Engineer: Our target is the protein with UniProt accession O67189, and the binder is a nanobody.

Target sequence: METTIFQFQKTFFTKPPKERVFVLHGEEQYLIRTFLSKLKEKYGENYTVLWGDEISEEEFYTALSETSIFGGSKEKAVVIYNFGDFLKKLGRKKKEKERLIKVLRNVKSNYVFIVYDAKLQKQELSSEPLKSVASFGGIVVANRLSKERIKQLVLKKFKEKGINVENDALEYLLQLTGYNLMELKLEVEKLIDYASEKKILTLDEVKRVAFSVSENVNVFEFVDLLLLKDYEKALKVLDSLISFGIHPLQIMKILSSYALKLYTLKRLEEKGEDLNKAMESVGIKNNFLKMKFKSYLKANSKEDLKNLILSLQRIDAFSKLYFQDTVQLLRDFLTSRLEREVVKNTSHGG

Starting nanobody: QLQLVETGGGLVKPGGSLRLSCVVSGFTFSDYEMSWVRQAPGKELEWVSDISRDGSYTYYEDSVKGRFTISTDNAKNTLYLQMSSLKPEDTAVYYCARDDLWEGTPFDYWGQGTQVTVSS

The predicted pose of the binder on its target:
Amino acid sequence: METTIFQFQKTFFTKPPKERVFVLHGEEQYLIRTFLSKLKEKYGENYTVLWGDEISEEEFYTALSETSIFGGSKEKAVVIYNFGDFLKKLGRKKKEKERLIKVLRNVKSNYVFIVYDAKLQKQELSSEPLKSVASFGGIVVANRLSKERIKQLVLKKFKEKGINVENDALEYLLQLTGYNLMELKLEVEKLIDYASEKKILTLDEVKRVAFSVSENVNVFEFVDLLLLKDYEKALKVLDSLISFGIHPLQIMKILSSYALKLYTLKRLEEKGEDLNKAMESVGIKNNFLKMKFKSYLKANSKEDLKNLILSLQRIDAFSKLYFQDTVQLLRDFLTSRLEREVVKNTSHGG
Amino acid sequence: QLQLVETGGGLVKPGGSLRLSCVVSGFTFSDYEMSWVRQAPGKELEWVSDISRDGSYTYYEDSVKGRFTISTDNAKNTLYLQMSSLKPEDTAVYYCARDDLWEGTPFDYWGQGTQVTVSS
């Protein structure tokens, strides 16, 4: 079947479908992320993530068929990232693709979600194994929301908190974030906290509070130190940033952006892509930045970058879910990393 | 037991009016955002209108703005959609849904739908 994410959410969480394998793709990645977040909440311990660039064929097939023994035959939700990389590991051999299709068709006790970070082209959807998945499972697309719908969602959130936002302030915020719901949610929540007593937001206030990459040179110093694993200096710079009034969500945004770019570069490098071309494909065109990113790639394994991304996602979730201080969560993260480095450096036999 | 039941659909001539109702049970209506959503034959689901949990904010898709009015009666746990100046393009199954796109639960519960047919 082929459907939209709104239609799919209607059916999946109210009357579970008989199909077991689904492809999620689209331009509106926020909707995919929110669907997966609800899926994780539903399945708890039975929610499993697989990285297609790292998992072997045997581990992949075992994860698709595995059921929990603690609750009997309890179903699991298996979420697969980087499925294209897994396909490359299989090569172009028809026999290997036929085996994959057979395994996917025979998923009985679990749900499997193959997640793409972009909208797939018609040619990709018409190619195996996705063509077969459309037949025995489903293709789910997250189409872009209109700018007007996004504007109204933001207005609604401010109105619910009793905050009057000037029209030019609102338009500035929407343009600054490029109508990106992920970024808007973070910025709007910061602005709501800022205006909690005053109940008014002006353009000047939004300009002061909202994130601007070009104005955060000290944040780049923190990110640089963290990515080069100088956690002691990174902690000191973090404290300085907070004392100067830099918002912790700005720090998280830049760090997450760099971590994701570096992870993508690792993937492209493993595929044999020219590193200079790969860097330009993720928006790194300046020679100085290229040199810095080369240093980050040398200092971090692909596993290091994946663990960093997961840690940042956990910090973001805990800040929102438990109203915990983002700064303290960042400090705890860095302190834990520093302690590991101390143990590693004191362990020597020659 | 959570239920949303739409009524008030039917056949109407272009330019006519209908009022849709959605009776909600199993949760406190005023604790949630509510939406009207429609699906025309062979088309994808289309969001029509929203109302905030306290009723202070309403939103309408451009094609229905000025013709449709969303409202609530919290004492009766009922959501309404007053439709006027109906066009053939408004022909669809109309659903009420609980919606919180901002918190990541867009359209988490749906009614069975009510058919609206606008035909000359």
């Amino acid at each position: 079947m082929e459907t939209t994410i709104f239609q799919f959410q209607k059916t999946f969480f109210t009357k579970p479908p008989k199909e077991r394998v689904f492809v999620l793709h689209g331009e509106e990645q926020y909707l995919i992320r929110t669907f997966l977040s609800k899926l994780k909440e539903k399945y708890g311990e039975n929610y499993t993530v697989l990285w297609g660039d790292e998992i072997s064929e045997e581990e992949f097939y075992t994860a698709l068929s595995e059921t929990s023994i603690f609750g009997g035959s309890k179903e699991k939700a298996v979420v697969i990232y980087n499925f294209g990389d897994f396909l490359k590991k299989l090569g172009r051999k028809k026999k290997e693709k036929e085996r994959l299709i057979k395994v996917l068709r025979n998923v009985k006790s679990n749900y499997v979600f193959i997640v793409y970070d972009a909208k797939l082209q018609k040619q990709e959807l018409s190619s195996e194994p996705l063509k077969s998945v459309a037949s025995f499972g489903g293709i789910v697309v997250a189409n872009r929301l209109s700018k007007e719908r996004i504007k109204q969602l933001v207005l609604k959130k401010f109105k619910e908190k009793g905050i009057n936002v000037e029209n030019d302030a609102l338009e500035y915020l929407l343009q600054l974030t490029g109508y990106n719901l992920m970024e808007l949610k973070l910025e709007v929540e910061k602005l709501i906290d800022y205006a909690s007593e005053k109940k008014i937001l002006t353009l000047d206030e939004v300009k002061r509070v909202a994130f601007s990459v070009s104005e955060n040179v000290n944040v780049f110093e923190f990110v640089d130190l963290l990515l080069l694993k100088d956690y002691e200096k990174a902690l000191k710079v973090l404290d300085s940033l907070i004392s100067f009034g830099i918002h912790p969500l700005q720090i998280m945004k830049i760090l997450s952006s760099y971590a994701l770019k570096l992870y993508t570069l690792k993937r492209l490098e493993e595929k044999g892509e020219d590193l200079n071309k790969a860097m330009e494909s993720v928006g790194i065109k300046n020679n100085f930045l290229k040199m810095k990113f080369k240093s980050y790639l040398k200092a971090n394994s692909k596993e290091d970058l994946k663990n960093l991304i997961l840690s940042l996602q956990r910090i973001d979730a805990f800040s929102k879910l438990y109203f915990q201080d983002t700064v303290q969560l960042l400090r705890d993260f860095l302190t834990s990393r520093l302690e590991r480095e101390v143990v590693k450096n004191t362990s020597h036999g020659g | 037991q959570l239920q949303l039941v739409e009524t008030g659909g039917g056949l109407v001539k272009p330019g006519g009016s209908l009022r849709l109702s959605c009776v909600v049970s199993g949760f406190t209506f005023s604790d949630y955002e509510m939406s009207w959503v429609r699906q025309a034959p062979g088309k994808e689901l289309e969001w029509v209108s929203d109302i905030s949990r306290d009723g202070s904010y309403t939103y309408y898709e451009d094609s229905v703005k000025g013709r449709f009015t969303i409202s609530t009666d919290n004492a009766k746990n009922t959501l309404y959609l007053q439709m006027s100046s109906l066009k053939p393009e408004d022909t669809a199954v109309y659903y009420c849904a609980r919606d919180d796109l901002w918190e990541g639960t867009p359209f988490d519960y749906w009614g069975q739908g009510t058919q609206v047919t606008v035909s000359s």

Where do they meet?

Analyst: On a mostly helical target surface, where basic residues such as Arg149, Lys156 and Lys157 accompany hydrophobic ones such as Leu153 and Val154. Numbering is sequential along each chain, with no antibody scheme. All structures and changes in binding here are predictions, not measurements.

Engineer: Take D50Q and Y57H in CDR2, with W102S and G104T in CDR3. Asp50 forms salt bridges with target Arg149 and Lys156, and Tyr57 rests on target Leu155 and Lys156. Trp102 lies against target Val154, Lys157, Lys185 and Val188, while Gly104 grazes target Thr34. Would you expect a looser hold?

Analyst: Yes, the predicted hold is far looser. No reliable pose emerges, so the new contacts are unknown. Losing the salt bridges or the large ring could explain it, but the substitutions can't be separated. The starting design remains our template, the best so far.

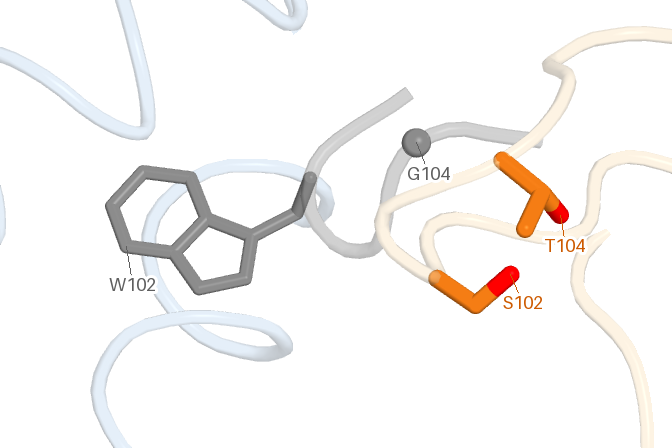
W102S and G104T, with the template overlaid on the new pose, old side chains gray and new ones orange; target residues, blue in close-ups, are too distant to appear here. The close-ups each come from a single predicted structure, whose polar contacts are dashed; the discussion ignores those that don't recur across predictions.

Engineer: Consider E33Q and S35A in CDR1, D54S and S56D in CDR2, and L101F in CDR3. Glu33 pairs with target Lys156 but sits near the like charge of target Glu160. Leu101 touches target Leu153, and the others have no steady contact. Would this candidate improve on the template?

Analyst: Yes, a large predicted improvement, so it becomes the template. Phe101 nestles among target Tyr30, Leu145, Leu153 and Leu181, with a backbone hydrogen bond to Tyr30. Gln33 hydrogen-bonds to target Lys156. The ring plausibly fills that hydrophobic pocket better than leucine, though no single substitution can take the credit.

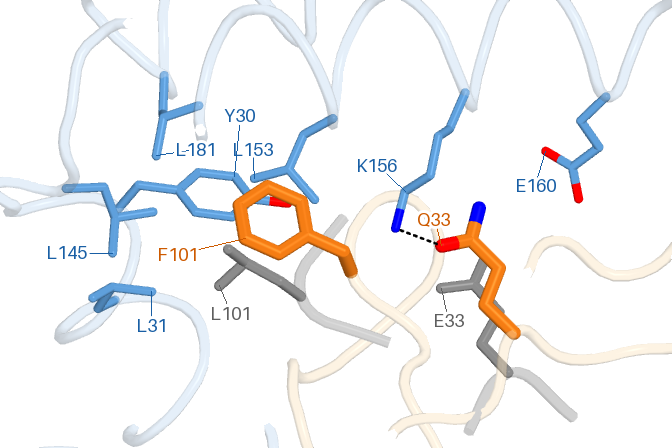
L101F and E33Q, with target Tyr30, Leu145, Leu153, Lys156, Glu160 and Leu181.

Engineer: D50H alone replaces the aspartate bridging target Arg149 and Lys156. Is this candidate predicted to bind more tightly or more loosely?

Analyst: Far more loosely in the prediction, and it is set aside. Its pose is uncertain, but a bulkier, mostly neutral histidine probably can't replace a carboxylate between two positive charges. That also fits the candidate containing D50Q.

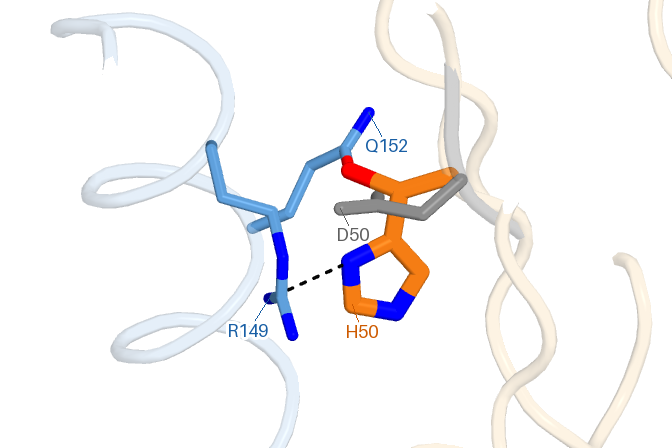
D50H, with the template overlaid on the new pose, beside target Arg149 and Gln152.

Engineer: Is the target predicted to be bound less tightly after D31S, Q33E and G104D? Asp31 in CDR1 has no steady partner, Gln33 bonds to target Lys156, and Gly104 brushes target Thr34.

Analyst: Yes, less tightly as modelled, so the template stays. Glu33 regains its salt bridge, and Asp104 pairs with target Arg33 and Lys185. However, binder Glu103 loses its bridge to target Lys157, and Phe101 and Trp102 lose contact with target Leu145 and Val154, respectively. The new charge pairs may come at the cost of CDR3's fit.

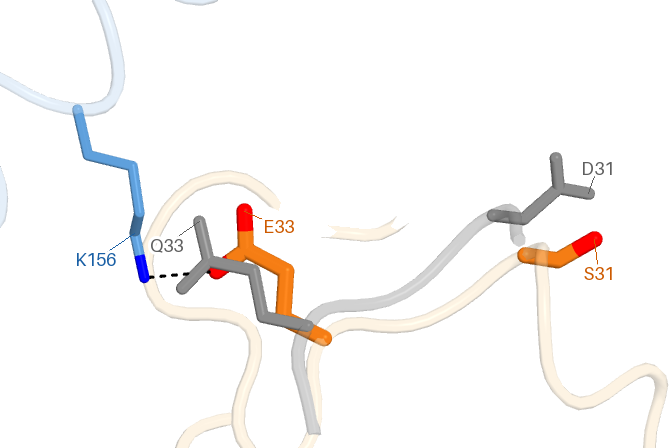
Q33E and D31S, with target Lys156.

Engineer: Now Q33E comes with Y57T and D100T. Gln33 has its bond to target Lys156, Tyr57 leans on target Lys159, and Asp100 in CDR3 has no lasting contact. Would you expect the hold to loosen?

Analyst: No, the predicted hold is about unchanged, and we keep the template. Glu33 and Thr57 both meet target Lys156, and binder Arg53 gains a backbone hydrogen bond with target Glu160. Losses in CDR3, including Glu103's salt bridge, may offset those gains.

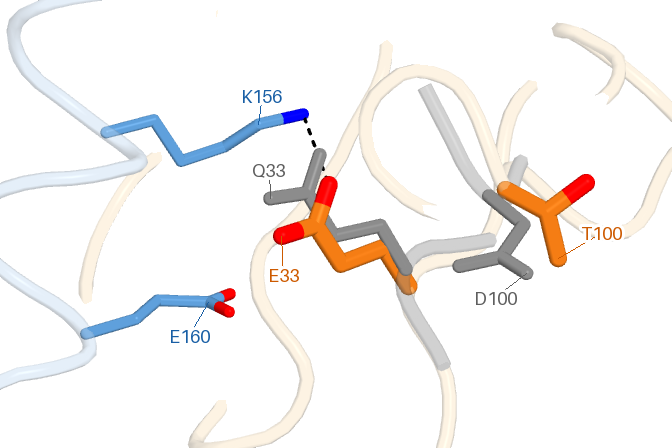
Q33E and D100T, with target Lys156 and Glu160.

Engineer: D56E lengthens a CDR2 acid that has no steady target contact. Would that swap be an improvement?

Analyst: No, a computed setback, and it is dropped. Glu56 finds no partner either. Binder Arg53 now sits near the like charge of target Lys157, but other contacts are gained, so the cause is unclear.

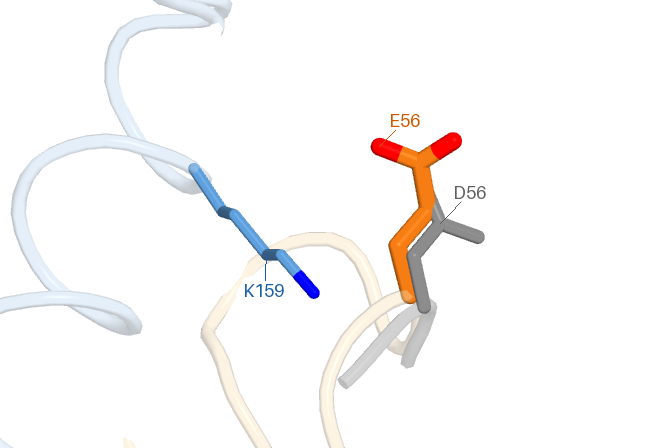
D56E, with target Lys159.

Engineer: What about Q33E, S52T and D100T? Gln33 bonds to target Lys156, while neither Ser52 in CDR2 nor Asp100 consistently reaches the target. Is the modelled binding tighter or looser?

Analyst: Tighter, the prediction says, and this is the new template. Thr52 sits against target Lys156 and Glu160, Glu33 forms a salt bridge with that lysine, and Thr100 has no steady contact. Threonine's extra methyl may help cover the carbon stems of those target side chains. The earlier candidate with Q33E and D100T only held level, which points toward Thr52, but it also carried Y57T, so the comparison is imperfect.

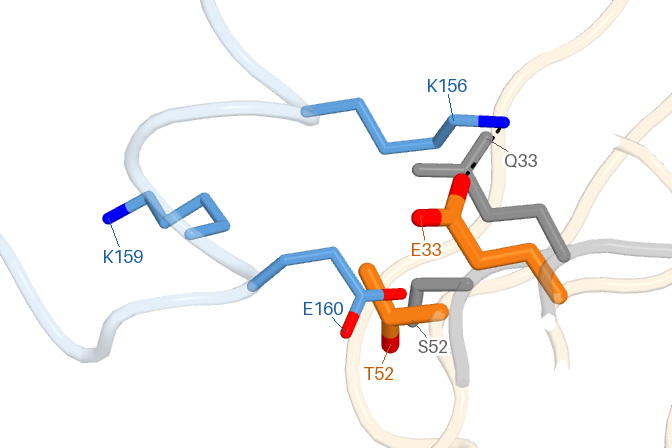
Q33E and S52T, with target Lys156, Lys159 and Glu160.

Engineer: D31S and D56E together replace two aspartates without stable target contacts. Is binding expected to be less tight?

Analyst: No, predicted binding is about equally tight, so the template stands. Neither new residue engages the target. The earlier cost of D56E doesn't show in this setting, and the contacts don't say why.

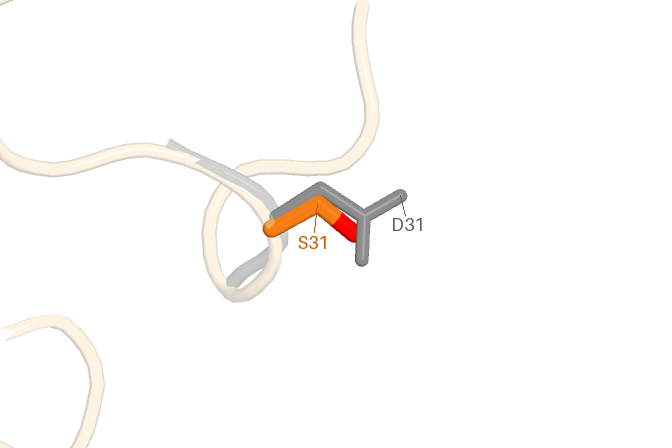
D31S, with no target residue near enough to draw.

Engineer: Take F101W with G104Q. Phe101 contacts target Tyr30, Leu31, Leu145, Leu153 and Leu181, and Gly104 just reaches target Thr34. Would you expect these to loosen the hold?

Analyst: Yes, the modelled hold loosens greatly, and neither is kept. Trp101 reaches target Phe6 but loses Tyr30 and Leu181, while Gln104 only skims target Thr34 and Glu41. Binder Thr52 loses its contacts too. Tryptophan may be too large for the pocket, although position 104 may also matter, since both other candidates replacing that glycine fare worse as well.

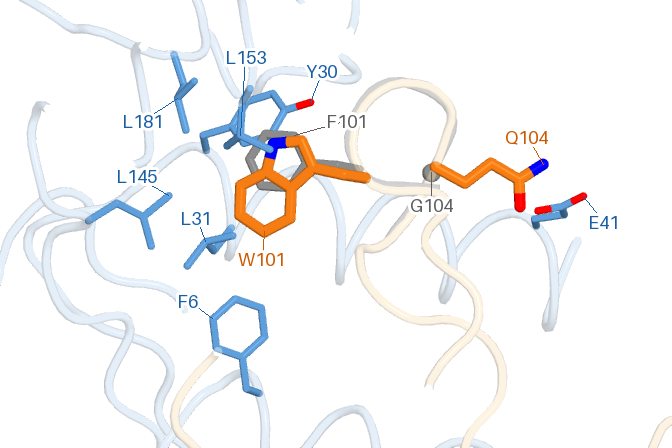
F101W and G104Q, with target Phe6, Tyr30, Leu31, Glu41, Leu145, Leu153 and Leu181.

Engineer: Would D31S alone improve on the template? Asp31 still has no regular target partner.

Analyst: No, it's predicted to be a lateral change, and Asp31 stays. Ser31 makes no steady contact either, which suggests the charge here matters little.

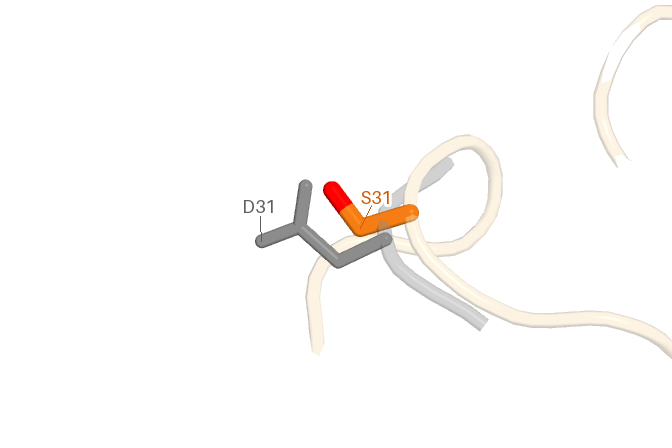
D31S, with no target residue within drawing range.

Engineer: E61A removes a framework glutamate with no steady target contact. Is that candidate expected to bind more tightly or more loosely?

Analyst: Slightly more tightly as computed, and the substitution joins the template. Ala61 doesn't engage the target, but in CDR3, Thr105 gains a hydrogen bond to the backbone of target Thr34, and Pro106 regains contact with target Gln9 and Thr34. Any effect seems indirect.

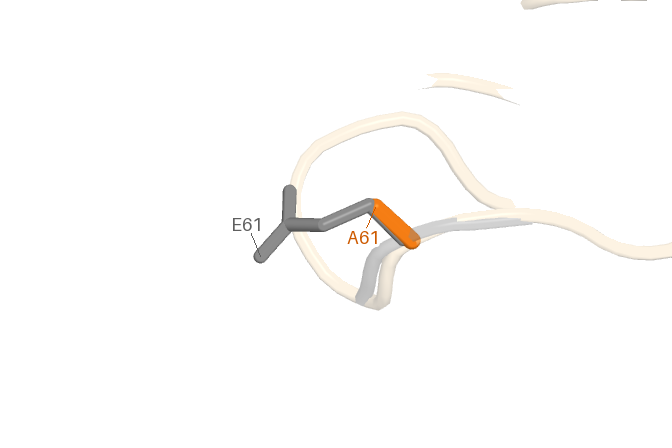
E61A, with no target residue close enough to show.

Engineer: Consider Y57E, W102I and D108W. Tyr57 touches target Lys159. Trp102 hydrogen-bonds to the backbone of target Leu153 and lies against it, along with Val154, Lys157, Leu181 and Lys185. Asp108 in CDR3 has a backbone hydrogen bond with target Lys38. Is the target predicted to be bound less tightly?

Analyst: Yes, far less tightly in the prediction, so the template is unchanged. There is no trustworthy pose to read. Isoleucine lacks tryptophan's broad face and ring NH, a plausible cause, but the other substitutions could contribute.

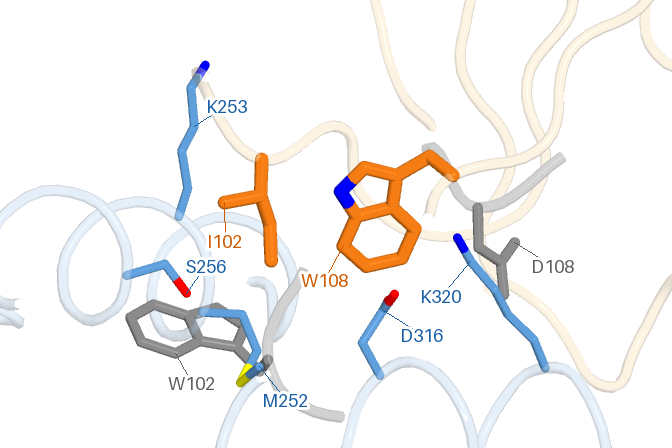
W102I and D108W, with the template overlaid on the new pose, beside target Met252, Lys253, Ser256, Asp316 and Lys320.

Engineer: W102Y and T105S change that same tryptophan and the threonine that touches target Gln9 and Lys38 and bonds to Thr34. Would you expect a looser hold?

Analyst: Yes, the computed hold is much looser, again without a dependable pose, and both are dropped. An aromatic ring alone may not suffice at 102, since tyrosine differs in shape and places its hydrogen-bond donor elsewhere. The methyl lost at 105 could also matter.

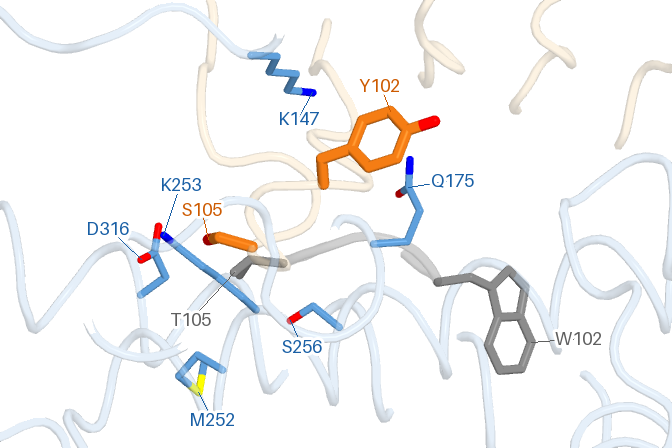
W102Y and T105S, with the template overlaid on the new pose, beside target Lys147, Gln175, Met252, Lys253, Ser256 and Asp316.

Engineer: T52S and T100D restore two starting residues. Thr52 rests on target Lys156 and Glu160, while Thr100 has no steady partner. Would that swap improve our binder?

Analyst: No, it's a predicted setback, so both threonines stay. Ser52 makes no lasting contact, and binder Glu33 and Arg53 each lose a contact with target Glu160. That fits a role for the methyl at 52, though the charge restored at 100 can't be excluded.

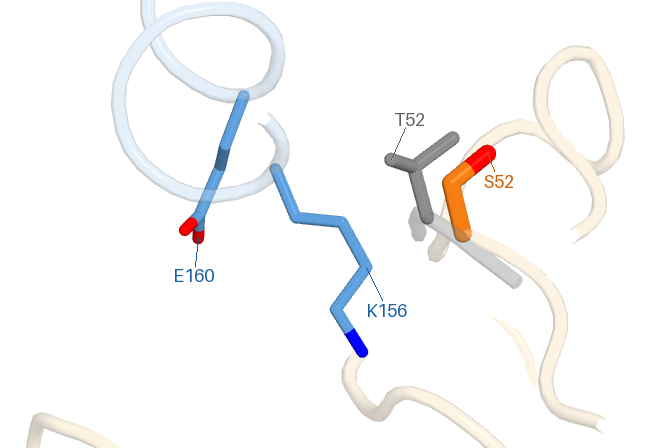
T52S, with target Lys156 and Glu160.

Engineer: Which design is best overall?

Analyst: The template after E61A. It differs from the start by S35A, S52T, D54S, S56D, E61A, D100T and L101F, and is predicted to bind far better, with a confidently modelled interface.

Its sequence: QLQLVETGGGLVKPGGSLRLSCVVSGFTFSDYEMAWVRQAPGKELEWVSDITRSGDYTYYADSVKGRFTISTDNAKNTLYLQMSSLKPEDTAVYYCARDTFWEGTPFDYWGQGTQVTVSS

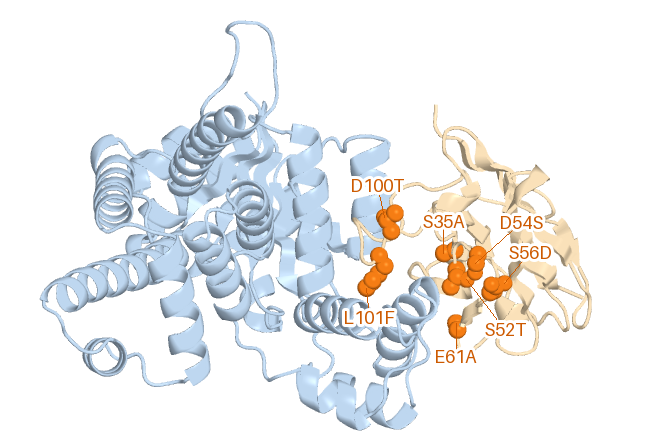
The whole final complex, with the target pale blue, the binder pale orange and side chains that differ from the start as orange spheres.

Engineer: So what does this target want from a binder?

Analyst: The predictions favor phenylalanine at binder position 101, among target Tyr30 and the nearby leucines, and tryptophan at 102, bonding to the backbone of target Leu153. They favor aspartate at 50, between target Arg149 and Lys156, which is the strongest lesson from a single substitution. Threonines at 52 and 100 are favored as a pair, with Thr52 covering target Lys156 and Glu160, and alanine at 61 helps slightly.

They argue against removing the charge at 50. On evidence from combined substitutions, they also disfavor enlarging Phe101 or replacing Trp102 or Gly104, and added salt bridges appear to be a poor trade when CDR3 loses its hydrophobic fit.